Mutating a minibinder against an archease domain

The target is an archease domain-containing protein from Planctomycetota.

Target sequence: MYELFEHTADLGLRVRAADLDTLFAEAAACLFAAVVEDIGTVEPRTQVTVELAGTDREFLLFDWLRDLLLKSDEDHMVFGRFEVRVRDDGLTGTAWGEPFDPARHMLAHEVKAITYHELKVVRDGDGWLAEVIVDI

Starting binder sequence: SERKVRHFRKEAKSELYRLFYGYKKYKETKSEAILEFARRELRELFEEVAEFYREEFGIEVSYEEVTERLLALLDGEDRELFEEMLEVVQ

In silico complex, binder last:
């Protein structure tokens, strides 16, 4: 489960899930829901894989979202399906999407960067909460 | 090209925000290991910026010129944080 919220002139991502794998996948979905009006219009034609090392969950979340944003920008791709395996020593993530198609994809925001503001990955009851501000 | 510059600026801004998070961790922990890691990452960013300008424009940029170009990506409190970080980390 994810939501977008206003934060000054920028935009906040907030995600809740039962486990970290789902939390990180939903965080990516939240990011691209800020980019494309209806993420459901994105077809899973092409996949990309991200492999990250590290033990700090906030750095892993930051790097996961940053890598997807930069791949999207570099290749003119939009992503709409995500799977993540979070380990004690890093993560492996996969994103599926396609080249941006103005006939089918409605742009919402240009996300310019993932920021360090409000960046957190914390326990929330029996599950997890993630938040981060993105620069639009 | 103008597209390559725009993409590189997005990359550089993302790296700056990553450095800011690491610097925040250093301030909270005072860990010398975190500080040394931040120094290495900062040097690598400066080298990447210099290499980008050399490869794309055939120009050599000084440390001060790289600093100015990175500051131009930031506004408000983030500019102040970058200047603070440079005083402590470099």
């Amino acid at each position: 489960m994810y939501e977008l919220f206003e934060h000054t002139a920028d935009l906040g991502l907030r995600v809740r899930a039962a486990d970290l794998d789902t939390l990180f996948a939903e965080a990516a979905a939240c990011l691209f829901a800020a980019v494309v009006e209806d993420i459901g219009t994105v077809e899973p034609r092409t996949q990309v894989t991200v492999e990250l090392a590290g033990t700090d969950r906030e750095f892993l979340l930051f790097d996961w979202l940053r890598d997807l944003l930069l791949k999207s920008d570099e290749d003119h791709m939009v992503f709409g399906r995500f799977e993540v395996r979070v380990r004690d020593d890093g993560l492996t993530g996969t994103a599926w999407g396609e080249p941006f198609d103005p006939a089918r994809h409605m742009l919402a925001h240009e996300v310019k960067a993932i920021t360090y503001h409000e960046l957190k990955v914390v326990r929330d009851g029996d599950g997890w909460l993630a938040e981060v501000i993105v620069d639009i | 090209s103008e597209r390559k510059v725009r993409h590189f600026r997005k990359e550089a801004k993302s790296e700056l925000y990553r450095l800011f998070y690491g610097y925040k961790k250093y301030k909270e922990t005072k860990s010398e290991a975190i500080l040394e890691f931040a120094r290495r990452e900062l040097r690598e960013l400066f080298e990447e910026v210099a290499e980008f300008y050399r490869e794309e424009f055939g120009i050599e940029v000084s440390y001060e010129e790289v600093t100015e170009r990175l500051l131009a990506l930031l506004d408000g409190e983030d500019r102040e944080l970058f200047e603070e970080m440079l005083e402590v980390v470099q």

Nothing here has been measured: every structure and every effect on binding is a computed prediction.

In the Tyr17Trp variant, predicted recognition of the target is poorer than in the reference, the best design so far, which for now is the starting binder. Tyr17, on the binder's first helix, rests against the target's Phe62, Ala113, Thr115 and Tyr116. Tryptophan keeps most of these, trades Ala113 for Ile114 and reaches His117, while the binder's Lys13 also loses Ala113. The larger ring probably fits less comfortably, despite its longer reach. Tyrosine stays.

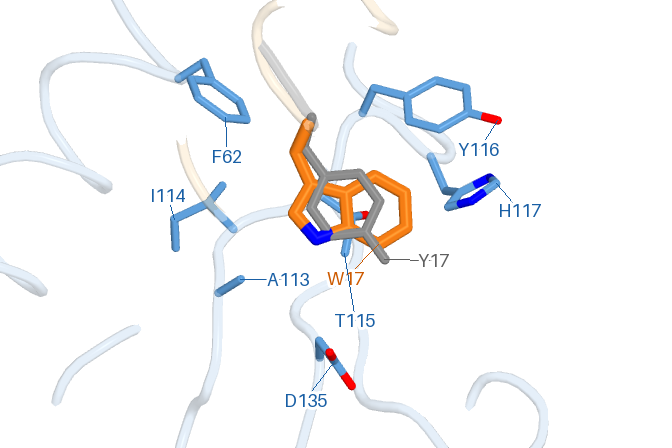
Tyr17Trp near the target's Phe62 and Ala113 to His117, with the old side chain in gray, the new one in orange and target residues in blue. Dashes in these pictures mark polar contacts in a single prediction; the text goes by what most predictions agree on, which may be fewer bonds.

Now Arg3Ser versus the reference: the two are predicted to bind about equally. Near the start of the first helix, Arg3 hydrogen bonds to the backbone of the target's Glu74 and to His76, which it also lies against. Serine only grazes His76. Those bonds seem to be worth little, perhaps because water competes well for exposed polar groups. The reference keeps arginine.

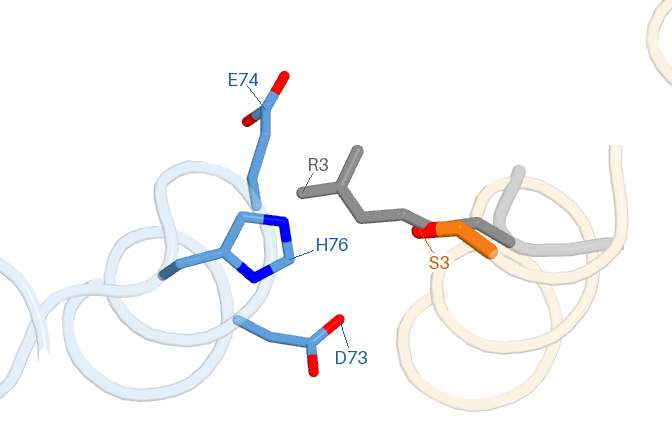
Arg3Ser beside the target's Asp73, Glu74 and His76.

The bottom line on Gly22Ala is that predicted binding is essentially unaffected. Gly22, in the first helix, hardly reaches the target's Phe59. The added methyl group meets that ring, and the binder's Phe37 now touches it too. Alanine also generally suits a helix better than glycine, yet none of this yields a detectable gain, and the mutation is not kept.

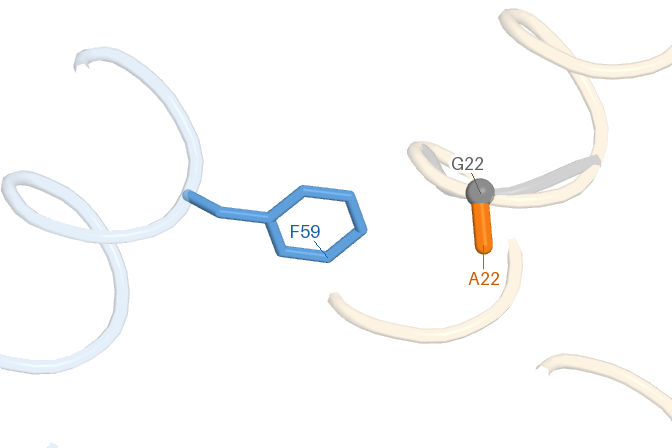
Gly22Ala next to the target's Phe59.

In the variant combining Arg6Asn and Lys13Tyr, both in the first helix, modelled recognition is poorer than in the reference. Arg6 only brushes the target's Glu110, and asparagine makes no lasting contact. Lys13 leans on the target's Ala113 and forms a salt bridge with Asp135, whereas tyrosine retains just Ala113. The lost bridge is a tempting explanation, but two simultaneous mutations do not let us assign the cause. Both are dropped.

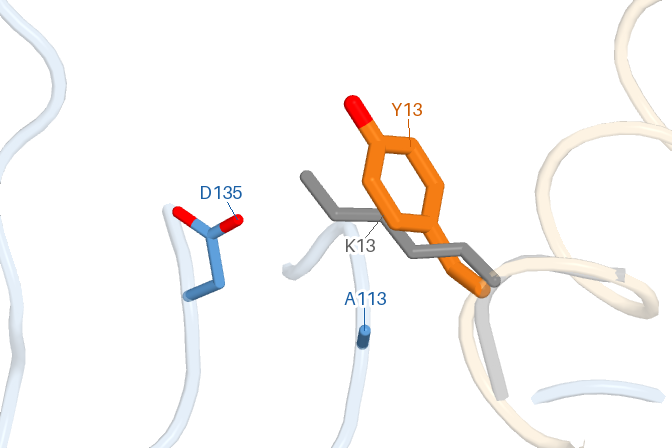
Lys13Tyr with the target's Ala113 and Asp135.

Next, Tyr21Lys versus the reference: the variant is predicted to bind much more weakly. Tyr21, further along the first helix, sits among the target's Glu58, Phe59, Tyr116 and Leu119. Lysine gains a salt bridge to Glu58 and still touches Phe59 and Leu119, but loses Tyr116. This patch is largely hydrophobic, and a new ion pair apparently cannot pay for putting a flexible, charged side chain into it. The reference stands.

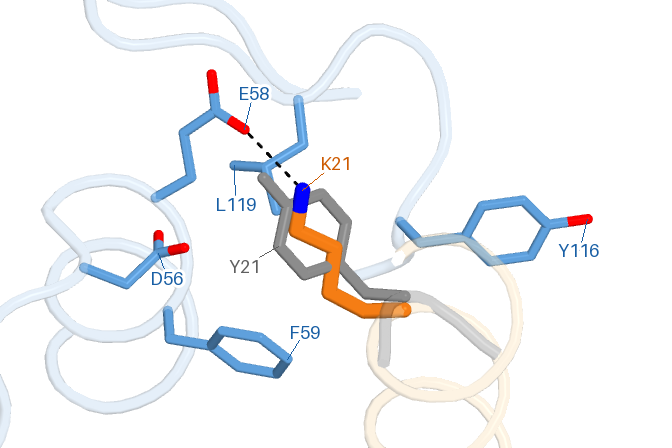
Tyr21Lys among the target's Glu58, Phe59, Tyr116 and Leu119.

For Lys13Met, the bottom line is no real change in predicted binding. Methionine gives up the salt bridge to the target's Asp135 and only skims that residue and Ala113. The bridge therefore looks dispensable, and its loss alone is unlikely to explain the Arg6Asn and Lys13Tyr result. The bulk of tyrosine or the change at binder position 6 may have mattered there. Lysine remains.

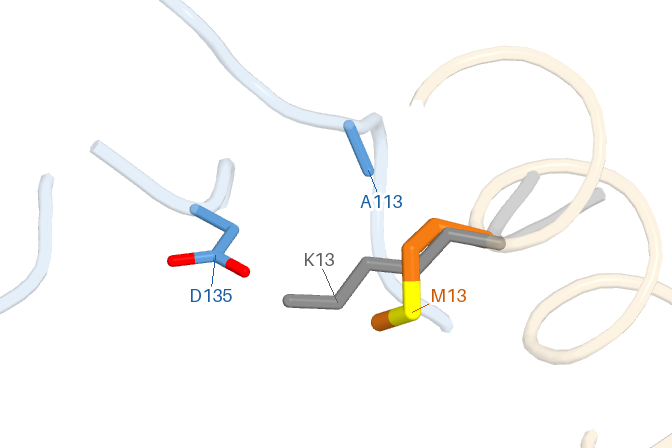
Lys13Met with the target's Ala113 and Asp135.

With His7Lys and Lys10Asp together, predicted recognition is far poorer than in the reference. On the first helix, His7 lies against the target's Leu70, Asp73 and Glu74 and hydrogen bonds to Asp73. Lys10 touches the target's Leu70, Asp73 and Lys112 and forms salt bridges with Asp73 and Glu110. Neither replacement holds a steady contact, and the binder's Arg3 loses its grip as well. An aspartate facing acidic partners is plausibly repelled, although the two mutations cannot be judged separately. Neither is kept.

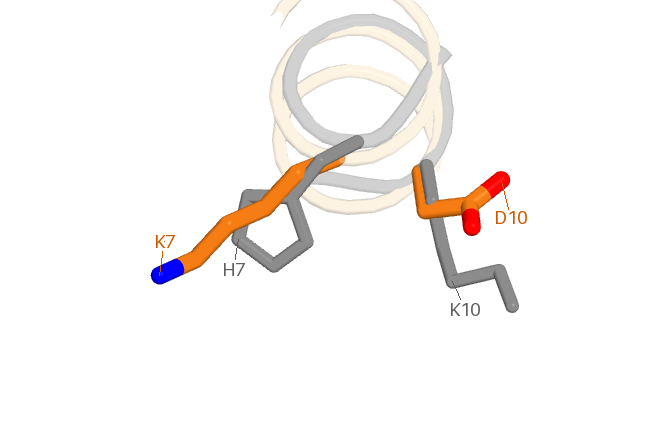
His7Lys and Lys10Asp, with the old binder superimposed on the new pose.

Then comes Tyr17Ser versus the reference: the variant is expected to bind much more weakly. Tyrosine spans the target's Phe62, Ala113, Thr115 and Tyr116, and serine is too short to cover that surface. The variant cannot be placed on the target with confidence, so there are no reliable new contacts to interpret. The ring seems to act as an anchor, and it stays.

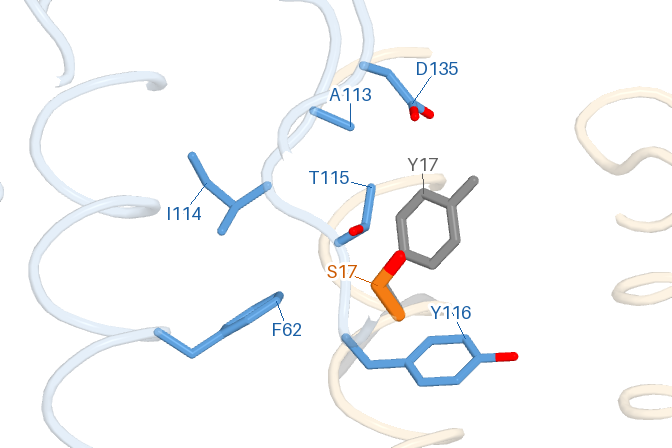
Tyr17Ser with the target's Phe62, Ala113 to Tyr116 and Asp135.

His7Tyr comes down to poorer predicted binding. Tyrosine still contacts the target's Leu70 and Glu74, but it loses Asp73, and its hydrogen bond goes to Glu74 instead. The compact histidine ring is probably better placed to engage Asp73, a contact also missing from the variant with lysine here. Histidine is retained.

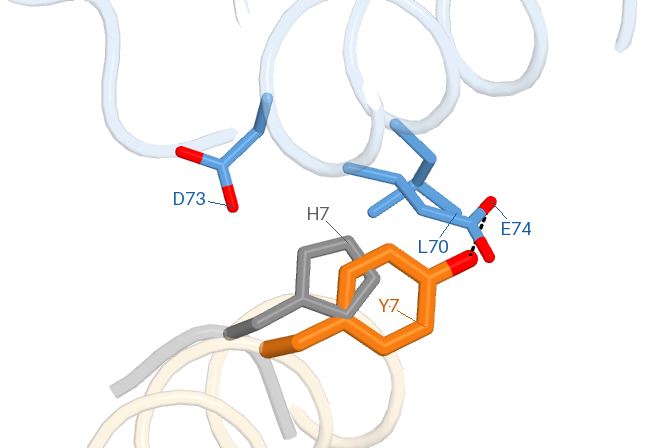
His7Tyr against the target's Leu70, Asp73 and Glu74.

In the Glu11Lys variant, predicted recognition improves over the reference. This first-helix position touches the target's Leu70 both before and after, so the contacts do not explain the gain. One possibility is longer-range electrostatics, since the target carries acidic residues such as Asp73 and Glu74 on the same helix as Leu70. This variant becomes the reference.

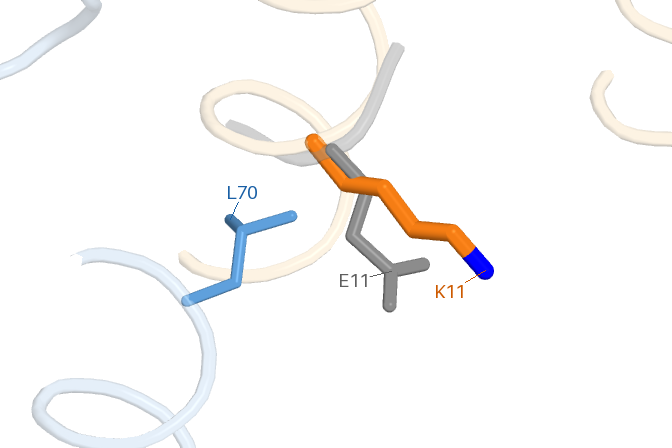
Glu11Lys beside the target's Leu70.

Consider Asp78Phe versus the new reference: the variant is predicted to bind far more weakly. Asp78, on the binder's fourth helix, hydrogen bonds to the target's Tyr116 and His117. Phenylalanine lies against both but cannot form those bonds. Elsewhere, binder Lys25 gains a salt bridge to target Glu58, and binder Lys10 loses touch with target Leu69. The likely lesson is that aromatic target residues can need a polar partner more than another ring. Aspartate stays.

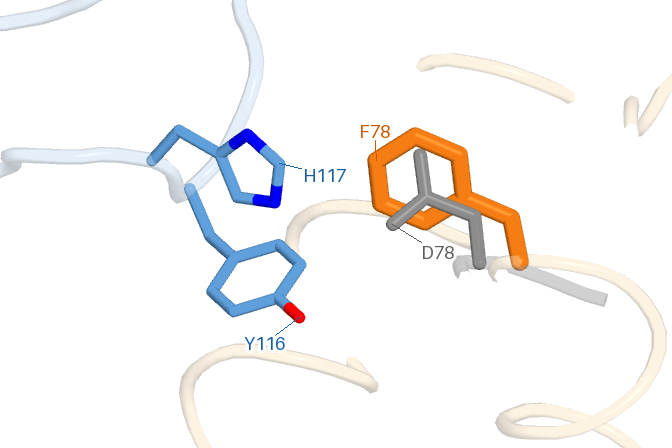
Asp78Phe facing the target's Tyr116 and His117.

The upshot of Tyr17Asn is much poorer predicted binding. In the current reference, tyrosine contacts the target's Phe62 and the stretch from Ala113 to Tyr116. Asparagine keeps Phe62 and Thr115 and hydrogen bonds to the Ile114 backbone, but lets go of Ala113 and Tyr116. The binder's Lys24 now meets target Tyr116, while its Asp78 loses the bond to His117. Taken with serine and tryptophan, this suggests a site that needs a ring of about tyrosine's size. The reference is unchanged.

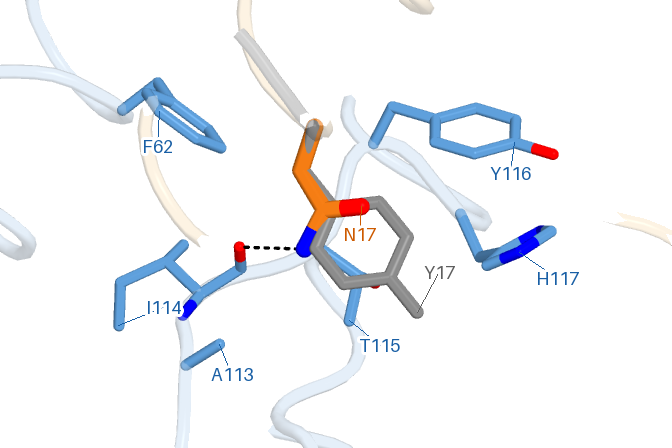
Tyr17Asn with the target's Phe62 and Ala113 to His117.

In the Tyr21Leu variant, modelled recognition is better than in the reference. Leucine gives up the target's Glu58 and Tyr116, keeps Phe59 and Leu119, and adds Phe62. The binder's Lys25 gains contact with target Phe59 and a salt bridge to Glu58, while its Lys10 loses target Leu69. Lysine at position 21 also lost Tyr116, so the difference probably lies in leucine's compact, nonpolar shape, which suits this hydrophobic patch. The variant is the new reference, carrying Glu11Lys and Tyr21Leu.

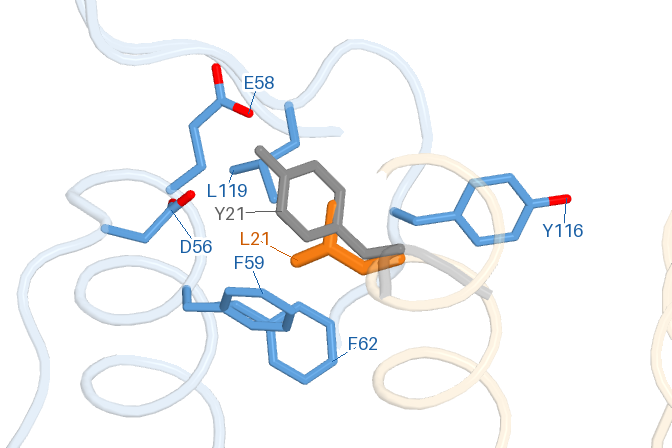
Tyr21Leu among the target's Glu58, Phe59, Phe62, Tyr116 and Leu119.

Now take Arg3His versus the reference: they are predicted to bind about the same. Like arginine in this reference, histidine hydrogen bonds to the backbone of the target's Asp73 and Glu74 and rests on His76. Only the hydrogen bond to His76 disappears. This agrees with the tolerance seen for serine, and arginine stays.

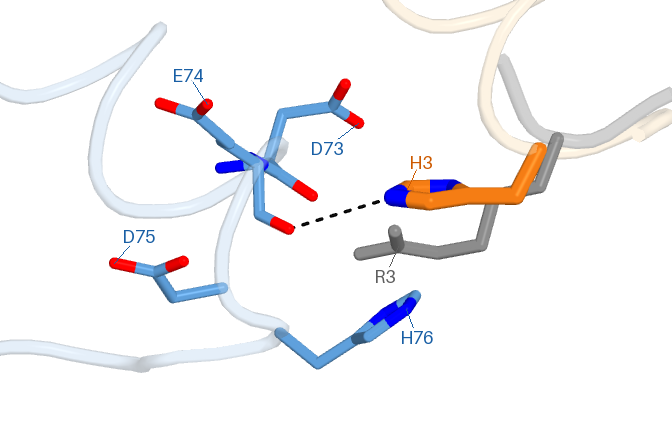
Arg3His near the target's Asp73 to His76.

The bottom line on Phe20Leu with Phe37Met is improved predicted binding. Position 20, on the first helix, touches the target's Tyr116 with either side chain. Position 37, on the second helix, has no persistent target contact before or after. The binder's Leu21 and Asp78, however, now both press against Tyr116. The binder may settle more closely around that ring, but neither mutation can be credited alone. Both enter the reference.

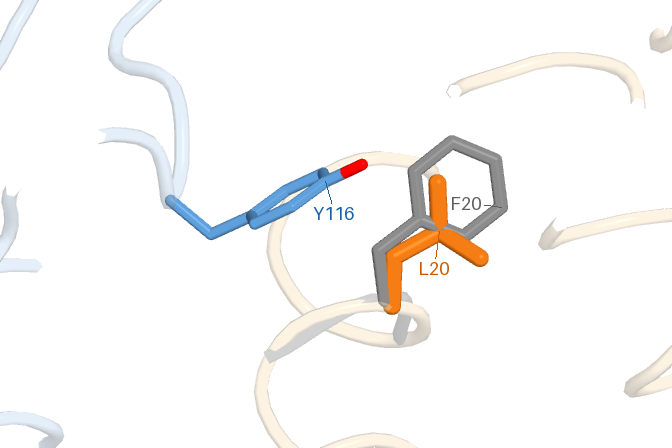
Phe20Leu against the target's Tyr116.

When Arg3His is made in this updated reference, predicted recognition again comes out about equal. Histidine keeps the bonds to the target's Asp73 and Glu74 backbone and the contact with His76, but not the hydrogen bond to that residue. The position seems just as permissive in this background, and arginine is retained.

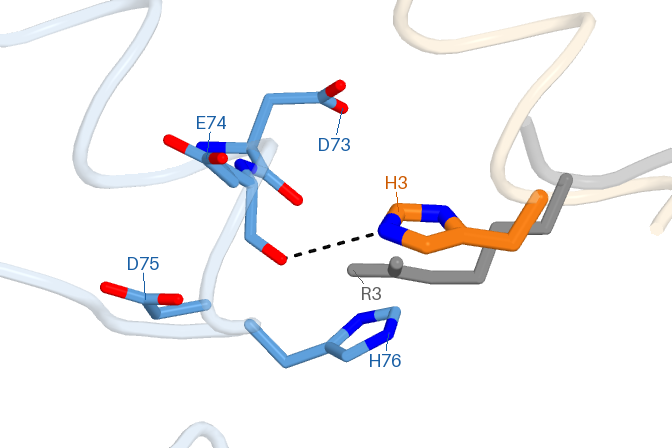
Arg3His in the updated reference, near the target's Asp73 to His76.

Next is Ser14Gly versus the reference: the two are expected to bind similarly. Ser14, midway along the first helix, touches the target's Arg66, while glycine only grazes Arg66, Phe62 and Ala113. Binder Arg18 gains contact with target Arg66. Binder Lys10 loses target Leu70 and a hydrogen bond to the Val111 backbone, and binder Tyr17 loses target Ile114. These shifts either offset one another or matter little. Serine stays.

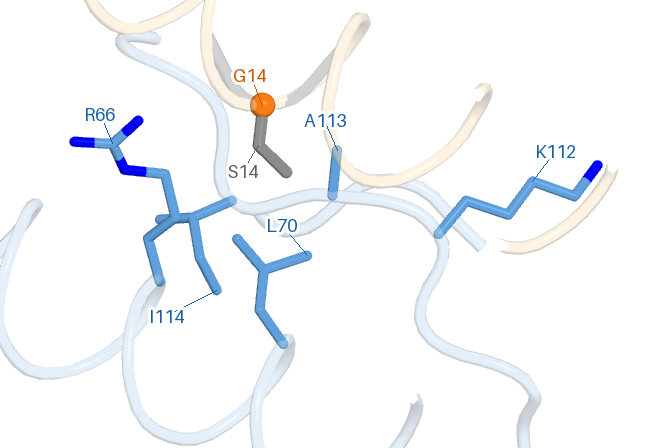
Ser14Gly with the target's Arg66, Leu70 and Lys112 to Ile114.

For Ser14Gly combined with Phe57Met, the net result is essentially unaffected predicted binding. Position 57, on the binder's second helix, has no stable contact with the target as either residue. The contacts shift as they do with Ser14Gly alone, except that binder Lys10 also lies against target Glu110. Phe57Met thus appears to add little, and neither mutation is kept.

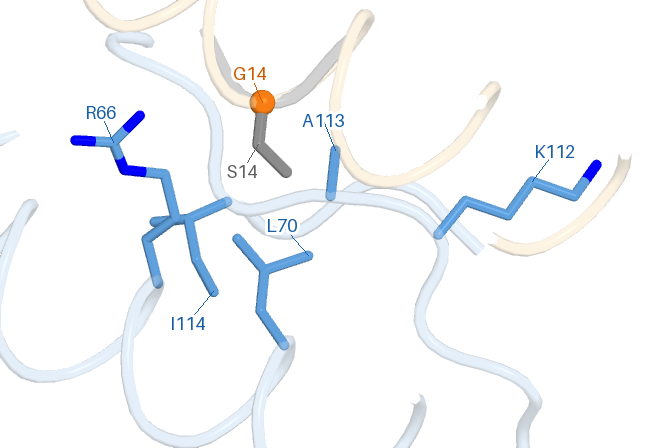
Ser14Gly, from the variant with Phe57Met, with the target's Arg66, Leu70 and Lys112 to Ile114.

The best design overall carries Glu11Lys, Phe20Leu, Tyr21Leu and Phe37Met. It is predicted to bind far better than the starting binder, and its interface is modelled with confidence.

Final binder sequence: SERKVRHFRKKAKSELYRLLLGYKKYKETKSEAILEMARRELRELFEEVAEFYREEFGIEVSYEEVTERLLALLDGEDRELFEEMLEVVQ

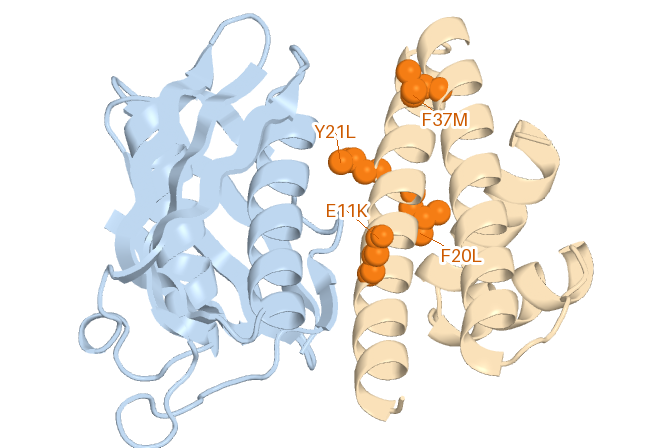
The final complex, with the target in pale blue, the binder in pale orange and side chains that differ from the start as orange spheres.

For this target, the predictions favor a binder whose first helix combines a hydrophobic center with charged and polar flanks. Binder position 17 is best served by tyrosine, lying across the target's Phe62 and Ala113 to Tyr116, while tryptophan and small polar residues are worth avoiding. Position 21 favors leucine, and strongly disfavors lysine, against the target's Phe59, Phe62 and Leu119. From the fourth helix, position 78 favors aspartate, which hydrogen bonds to the target's Tyr116 and His117, over a hydrophobic ring. Leucine at 20 and methionine at 37 are supported only as a pair.

Toward the target's acidic Asp73, Glu74 and Glu110, the predictions favor keeping the binder's His7 and Lys10, with lysine rather than glutamate at 11. Binder positions 3, 14 and 22 tolerate the substitutions tried, and 13 accepts methionine. An extra salt bridge or hydrogen bond is not expected to rescue a side chain that fits poorly in the hydrophobic center.